Scientist: The target is H/ACA ribonucleoprotein complex subunit 2: MGKDKEEPTSVPQKLCPIAKPLADEKLKKKVLKLTKKAAKKKQVKRGVKEVVKALRKNTKGVCIIAGDISPIDVITPIPVMCEDRDVPYVYVNSKEELGAAGQTKRPTSCMLLLPKPLKGPSEEDAEYTEAYEDVFKKVKAVQYSG

The starting antibody Fv, numbered sequentially along each chain, is: VH: QVQLQESGPGLVKPSETLSLTCTVSGFTKGHASRHWVRQAPGKGLEWLGVIYYSGDTDYNTPFTSRLTISVDTSKNQFSLKLSSVTAADTAVYYCARKDFRGREHWGQGTLVTVSS VL: EIVLTQSPDFQSVTPKEKVTITCRASQSVFLWLHWYQQKPDQSPKLLIKHAGELQSGIPSRFSGSGSGTDFTLTINSLEAEDAATYYCQQKTFSSRTFGQGTKLEIK

Predicted structure:
């Protein structure tokens, strides 16, 4: 029962020209699934202000950016800061989908997914760690393909 | 081809300021972080600090009170100043540049000796 | 501060043998662990990023693994040119530190 055929990503007409690298449908599904898990575990920073603040403090993670954000200059600092701090990042085409994955009904411009809990016991969640490592590696692969 | 070259005095007196410049050549404009690393004779590598494209800096904890890293974008240079040096600061000093694709370029290193 | 402890400090090895070098972090660095090679009188050279990402131009006999606190650099069939000192490096919050180094010599 495989869904191995992926249509080319349906790009919104408002997709910003700098939305590269854009996750294909297969990667987007993995990214949004991880985002949902991270949000439930409170292992996220969400929105431009929180993400910028975290990056300035050298918080590590995987950064997910909505590719349909307007005006474009709201989001342009994020890729630069990620590159400077060795934080993998990837675009997904819909701020609404990113918001929904992040457990909110509001559109979300960007998310920083953390590899470990912000608070709480250190008993490790091997399932989350494995999923996070998989996404981390795949996002790096598309980020550096250029 | 991006190339880095350290320059500055090879001999510095104790209590004075060690000052080095890294000149970057052969590169077009782009994002980069700029690092200083040193290696005392016979010892391992020690990261000193970084200045990011934004101008933000991070310094290794033992050096926060003595170290300043700065950039001169018009000359494509970045600099190290380490104040109040002692013989323990004798080392080979490397500059390094990490571009936005994660590629690293290192200078060949310059020995700085702290001695009376 | 995150301390990286490498093992062994020194190893004399025979060509064609498999060599394993370990790096242990005093607290989790997740995948932000990198490996450098430094040959005598040369600047360091990045071999592996993010625990296992082999860099362009680095021979495939080099590989890395690990996550969290325990990391390994492996050279599957050692060549004479691999005689060097190897450093792990972590890049996490506010600091970047190197391990103390592992010197490999060829018998």
């Amino acid at each position: 029962m495989g869904k191995d055929k992926e249509e080319p990503t349906s790009v919104p007409q408002k997709l910003c020209p700098i939305a590269k690298p854009l996750a294909d449908e297969k990667l987007k599904k993995k990214v949004l699934k991880l985002t949902k898990k991270a949000a439930k575990k409170k292992q996220v920073k969400r929105g431009v202000k929180e993400v910028v603040k975290a990056l300035r403090k050298n918080t590590k993670g995987v950064c997910i950016i909505a590719g349909d954000i307007s005006p474009i200059d709201v989001i342009t600092p994020i890729p630069v800061m990620c590159e400077d701090r060795d934080v993998p990042y990837v675009y997904v085409n819909s701020k609404e989908e990113l918001g929904a994955a992040g457990q909110t009904k509001r559109p979300t411009s960007c998310m920083l997914l953390l590899p470990k809990p912000l608070k709480g016991p250190s008993e490790e969640d091997a399932e989350y760690t494995e999923a996070y490592e998989d996404v981390f590696k795949k996002v790096k692969a598309v980020q550096y393909s250029g | 081809q991006v190339q880095l070259q350290e320059s500055g005095p090879g001999l510095v007196k104790p209590s004075e300021t060690l000052s080095l410049t890294c000149t970057v050549s052969g590169f077009t404009k782009g994002h980069a972080s700029r690092h200083w690393v040193r290696q005392a004779p016979g010892k391992g590598l020690e990261w000193l600090g970084v200045i990011y494209y934004s101008g933000d800096t991070d310094y290794n904890t033992p050096f926060t009170s003595r170290l300043t890293i700065s950039v001169d974008t018009s000359k494509n240079q970045f600099s190290l100043k380490l104040s109040s040096v002692t013989a323990a600061d004798t080392a080979v000093y490397y500059c390094a540049r990490k571009d936005f694709r994660g590629r690293e370029h290192w200078g060949q290193g310059t020995l700085v000796t702290v001695s009376s | 501060e995150i301390v990286l402890t490498q093992s062994p400090d020194f190893q004399s090895v025979t060509p064609k043998e498999k060599v394993t070098i370990t790096c242990r972090a005093s607290q989790s660095v997740f995948l932000w662990l990198h490996w450098y090679q430094q040959k005598p009188d040369q600047s360091p050279k990045l071999l592996i990023k993010h625990a296992g990402e082999l860099q362009s131009g680095i021979p495939s006999r080099f590989s890395g693994s690990g996550s969290g606190t325990d990391f390994t650099l492996t050279i599957n069939s050692l060549e004479a040119e691999d005689a060097a000192t190897y450093y792990c490096q972590q890049k996490t919050f506010s600091s970047r530190t190197f391990g103390q180094g592992t010197k490999l010599e060829i018998k």

Colleague: All structures and binding outcomes here are computed predictions, not measurements.

Scientist: What does heavy-chain D56K do?

Colleague: It is predicted to be damaging. In CDR-H2, D56 forms salt bridges with target R56 and R85. With lysine, the antibody cannot be placed reliably, probably because a positive charge now faces two arginines. The starting design remains our reference, the best so far.

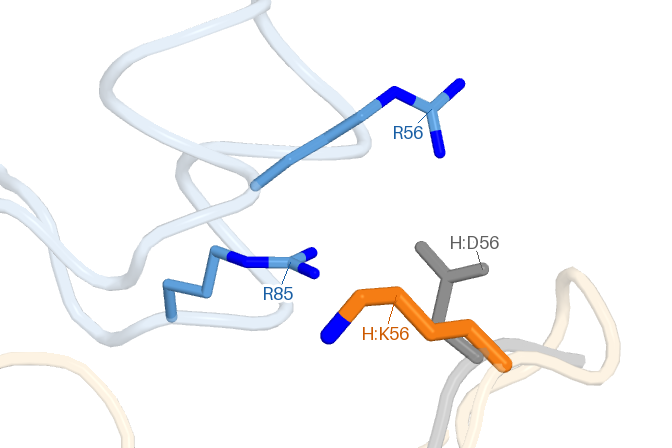
Heavy-chain D56K is overlaid on the earlier pose beside target R56 and R85, with the old side chain gray, the new one orange and target residues blue. These views use one predicted model apiece and draw its polar contacts as dashes; a bond that most other predictions lack is treated as absent in the text.

Scientist: What about heavy-chain F100L with light-chain W32Y?

Colleague: That design is a poorer predicted binder. Heavy-chain F100 rests against target E83. Light-chain W32 lies against target K60, G61 and F136 and hydrogen-bonds to the backbone of D86. The variant has no dependable pose, and neither swap can be blamed alone.

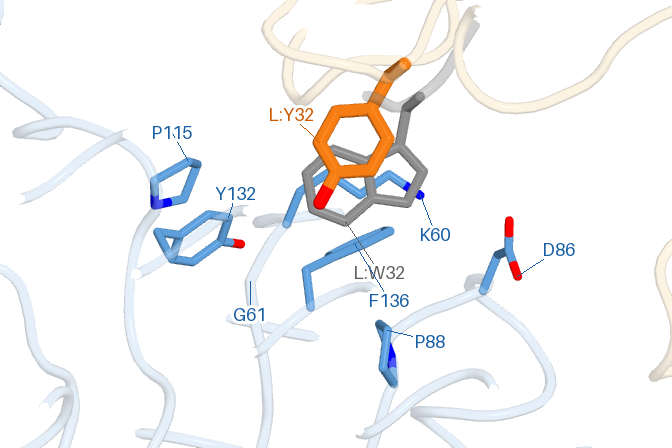
Light-chain W32Y is shown among target K60, G61, D86 and F136.

Scientist: And light-chain W32G by itself?

Colleague: The calculation disfavors it. Glycine removes the whole indole ring from this CDR-L1 position, and the binding orientation becomes uncertain. That suggests the tryptophan's packing and hydrogen bond help anchor the antibody.

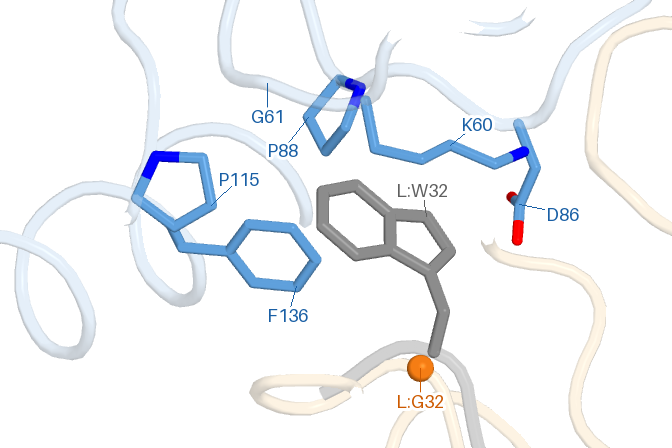
Light-chain W32G is overlaid on the earlier pose near target K60, G61, D86 and F136.

Scientist: How do heavy-chain Y53I and D56S fare together?

Colleague: They are predicted to be deleterious. Y53 only grazes target V80 and D84, so losing the salt bridges from D56 is a plausible cause. But the swaps are not separated, and there is no reliable pose to inspect.

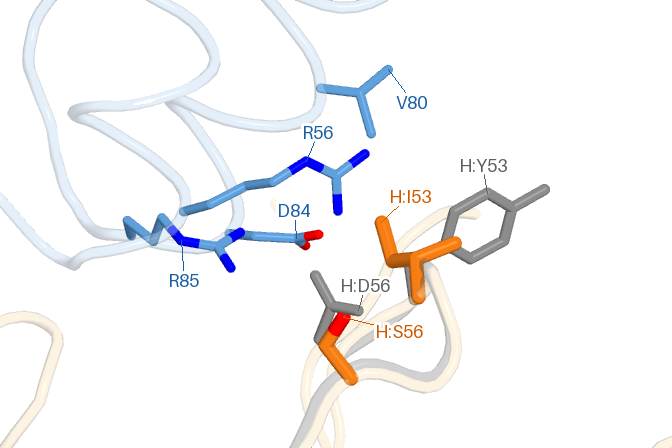
Heavy-chain Y53I and D56S are overlaid on the earlier pose with target R56, V80, D84 and R85.

Scientist: What happens with heavy-chain H31I?

Colleague: It is predicted to be neutral. Histidine and isoleucine both lean on target V80, so either seems able to cover this nonpolar spot from CDR-H1. The salt bridge between heavy-chain D56 and target R56 disappears without an evident net cost. The reference is unchanged.

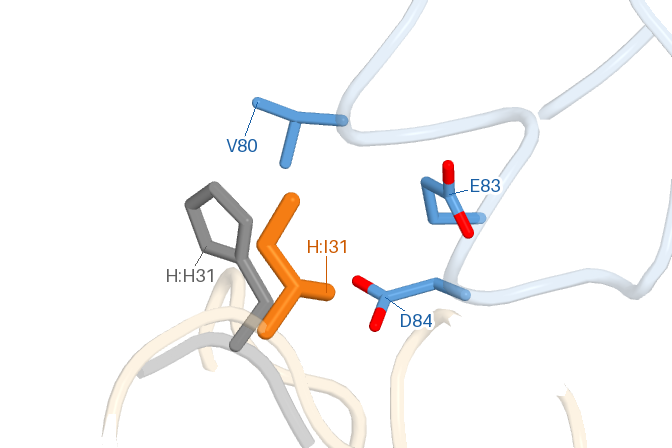
Heavy-chain H31I is shown beside target V80, E83 and D84.

Scientist: And heavy-chain S54D with F100G?

Colleague: This design is predicted to bind far more tightly, and it becomes the reference. In CDR-H2, S54 hardly reaches target D84, whereas aspartate forms a salt bridge with target R85. In CDR-H3, glycine gives up most of the contact with target E83. Charge pairing may help, as may removing a bulky ring beside an acidic residue, but the credit cannot be divided here.

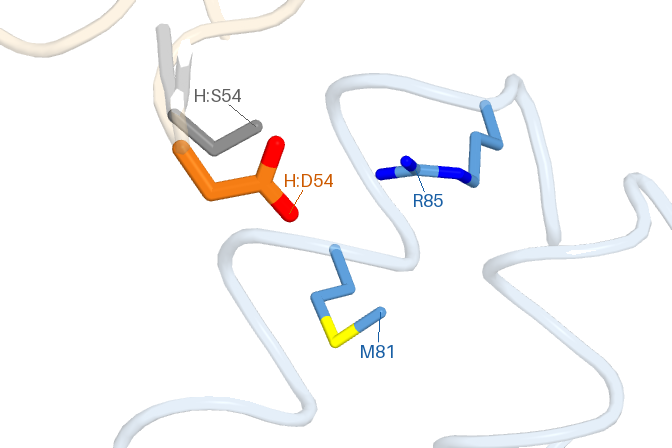
Heavy-chain S54D is shown with target M81 and R85.

Scientist: On that background, what do light-chain F30D and W32S do?

Colleague: Binding is predicted to be weaker, and the pose changes. F30 had nestled against target P115, Y132, E133 and F136; aspartate instead pairs with target K60. Serine at 32 touches and hydrogen-bonds to target D86, but lacks the tryptophan's broad packing. The new polar contacts apparently cannot replace the two aromatic side chains, so both rings stay.

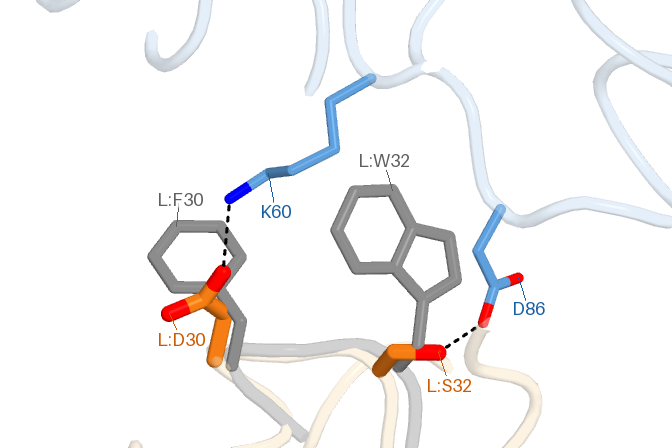
Light-chain F30D and W32S are shown near target K60 and D86, with the old binder overlaid on the new pose.

Scientist: What about light-chain W32Y with F93G?

Colleague: The pair is predicted to be tolerated, leaving the reference as it is. Tyrosine still meets target K60 and F136, but loses G61 and the bond to the D86 backbone. In CDR-L3, F93 had contacted target T59 and L118, while glycine just brushes N58. Both swaps could be harmless, or their effects could cancel.

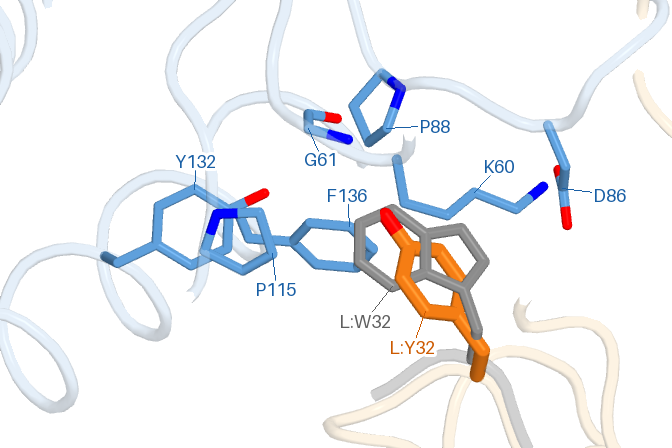
Light-chain W32Y is shown with target K60, G61, D86 and F136.

Scientist: Suppose light-chain F93G comes with heavy-chain D58T instead.

Colleague: That is predicted to be advantageous, and both swaps enter the reference. Threonine keeps the hydrogen bond that aspartate made to target N58, and glycine again gives up the ring's packing. Elsewhere, heavy-chain S33 gains a backbone hydrogen bond to target D84, while light-chain W32 loses its bond to target D86 and light-chain H50 its packing there. These mixed changes do not clearly explain the gain, and neither swap is isolated.

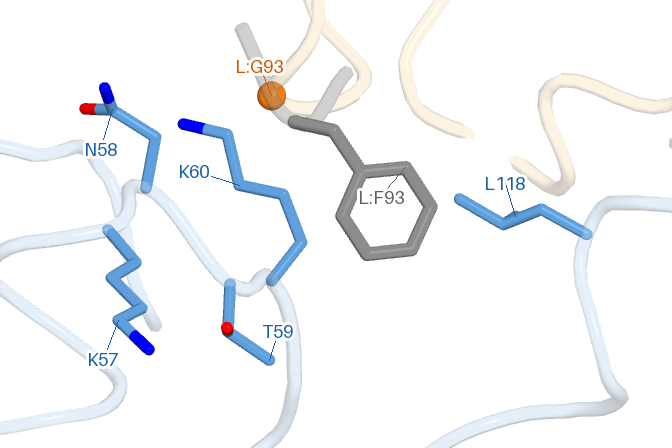
Light-chain F93G is shown near target N58, T59, K60 and L118.

Scientist: What does heavy-chain D54M change?

Colleague: Its predicted effect is neutral, so aspartate stays. Methionine trades the salt bridge with target R85 for nonpolar contact with P77 and V80. Meanwhile, target D86 gains a salt bridge from heavy-chain K98 and loses a hydrogen bond from light-chain H50. The charge at 54 therefore looks replaceable, at least when other contacts compensate.

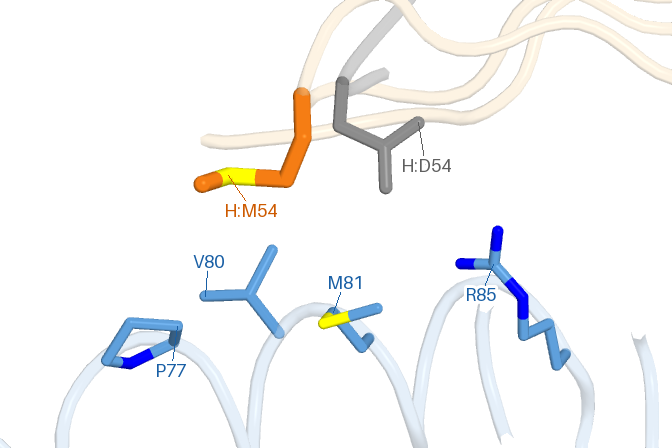
Heavy-chain D54M is shown among target P77, V80, M81 and R85.

Scientist: How about light-chain K91N?

Colleague: The calculation favors it, making this design the reference. The CDR-L3 lysine only skims target K60, another positive residue. Asparagine makes a backbone hydrogen bond with K60 and also bonds to target D86. Light-chain W32 regains its bond to the D86 backbone, although CDR-L1 loses some packing on target P115 and F136. A short, neutral amide probably fits better between these oppositely charged target residues.

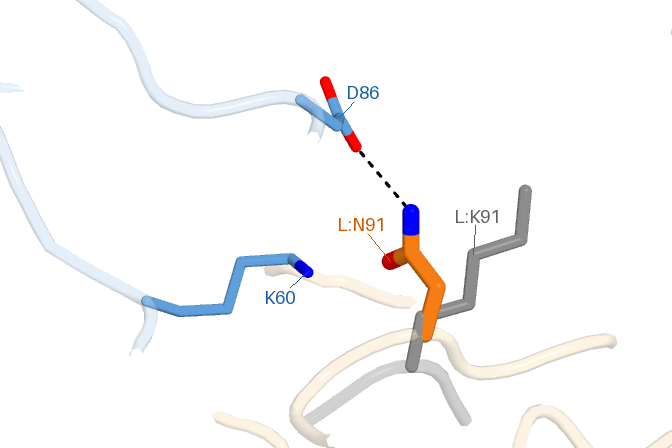
Light-chain K91N is shown with target K60 and D86.

Scientist: And heavy-chain T28H with D56Q?

Colleague: They are predicted to be tolerated, and the reference stands. Neither residue at 28 makes lasting contact with the target. Glutamine at 56 replaces the salt bridges with hydrogen bonds to target R85 and the backbone of R56, while heavy-chain D54 picks up a salt bridge to R56. That neighboring acid may cushion the loss of charge, support that the earlier lysine and serine designs lack.

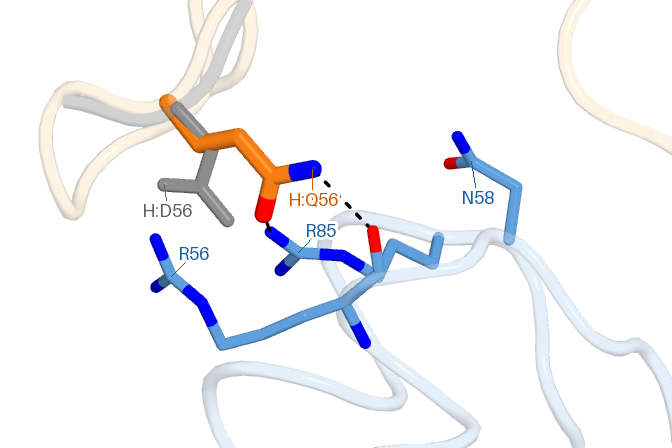
Heavy-chain D56Q is shown beside target R56, N58 and R85.

Scientist: What comes of heavy-chain G100Y with light-chain H50I?

Colleague: The design is predicted to bind more weakly and is not carried forward. Tyrosine, like glycine, scarcely contacts target E83. In CDR-L2, isoleucine keeps the histidine's contact with target F136 and K140, but its side chain cannot hydrogen-bond to D86. Light-chain W32, K49 and N91 lose their polar links to D86 as well. Disruption of that network is the likelier cause, though the tyrosine may contribute.

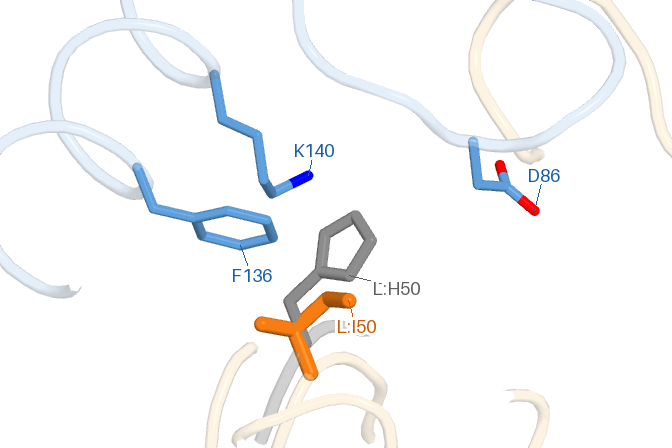
Light-chain H50I is shown with target D86, F136 and K140.

Scientist: And heavy-chain G100K with light-chain W32F?

Colleague: This pair is predicted to be deleterious, so the reference holds. Lysine lies against target E83 without forming a salt bridge. Phenylalanine retains target K60 and F136, but loses G61 and has no ring donor for the D86 backbone. Light-chain N91 also loses its bonds to K60 and D86. A new salt bridge from light-chain E53 to target K140 apparently cannot compensate, though each swap's share is unresolved.

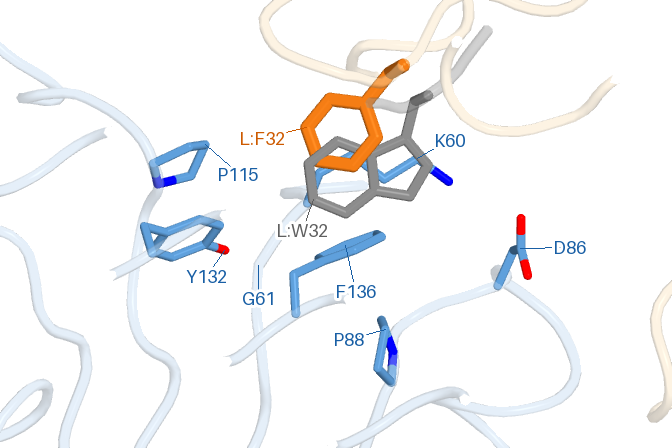
Light-chain W32F is shown among target K60, G61, D86 and F136.

Scientist: Which design comes out best overall?

Colleague: The one carrying heavy-chain S54D, D58T and F100G with light-chain K91N and F93G. It is a far better predicted binder than the start, with a confidently modelled interface. Its sequence is: VH: QVQLQESGPGLVKPSETLSLTCTVSGFTKGHASRHWVRQAPGKGLEWLGVIYYDGDTTYNTPFTSRLTISVDTSKNQFSLKLSSVTAADTAVYYCARKDGRGREHWGQGTLVTVSS VL: EIVLTQSPDFQSVTPKEKVTITCRASQSVFLWLHWYQQKPDQSPKLLIKHAGELQSGIPSRFSGSGSGTDFTLTINSLEAEDAATYYCQQNTGSSRTFGQGTKLEIK

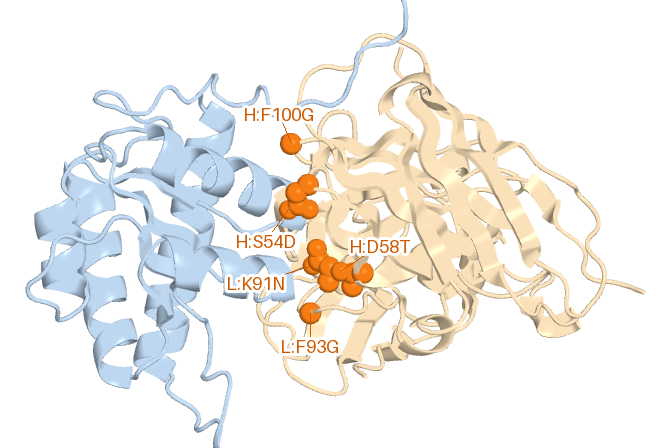
The final complex shows the target in pale blue and the binder in pale orange, with side chains that differ from the start as orange spheres.

Scientist: So what does this target want from a binder?

Colleague: The predictions favor polar partners around target D86, supplied by light-chain W32, K49, H50 and N91. Beside them, large hydrophobic side chains at light-chain 30 to 32 cover target P115 and F136. Tryptophan is the safest choice at 32, since it combines packing with a hydrogen bond.

On the heavy chain, they favor aspartates at 54 and 56 by target R56 and R85, although methionine at 54 or glutamine at 56 is tolerated when the other acid remains. Heavy-chain Y52 and T58 offer hydrogen bonds to target N58, and histidine or isoleucine at 31 covers target V80. Glycine at heavy-chain 100 and light-chain 93 belongs to the favored designs, though only ever introduced alongside another swap.

The calculations argue against a positive charge at heavy-chain 56, against stripping the aromatic rings from CDR-L1, and against combinations that dismantle the hydrogen bonds around target D86.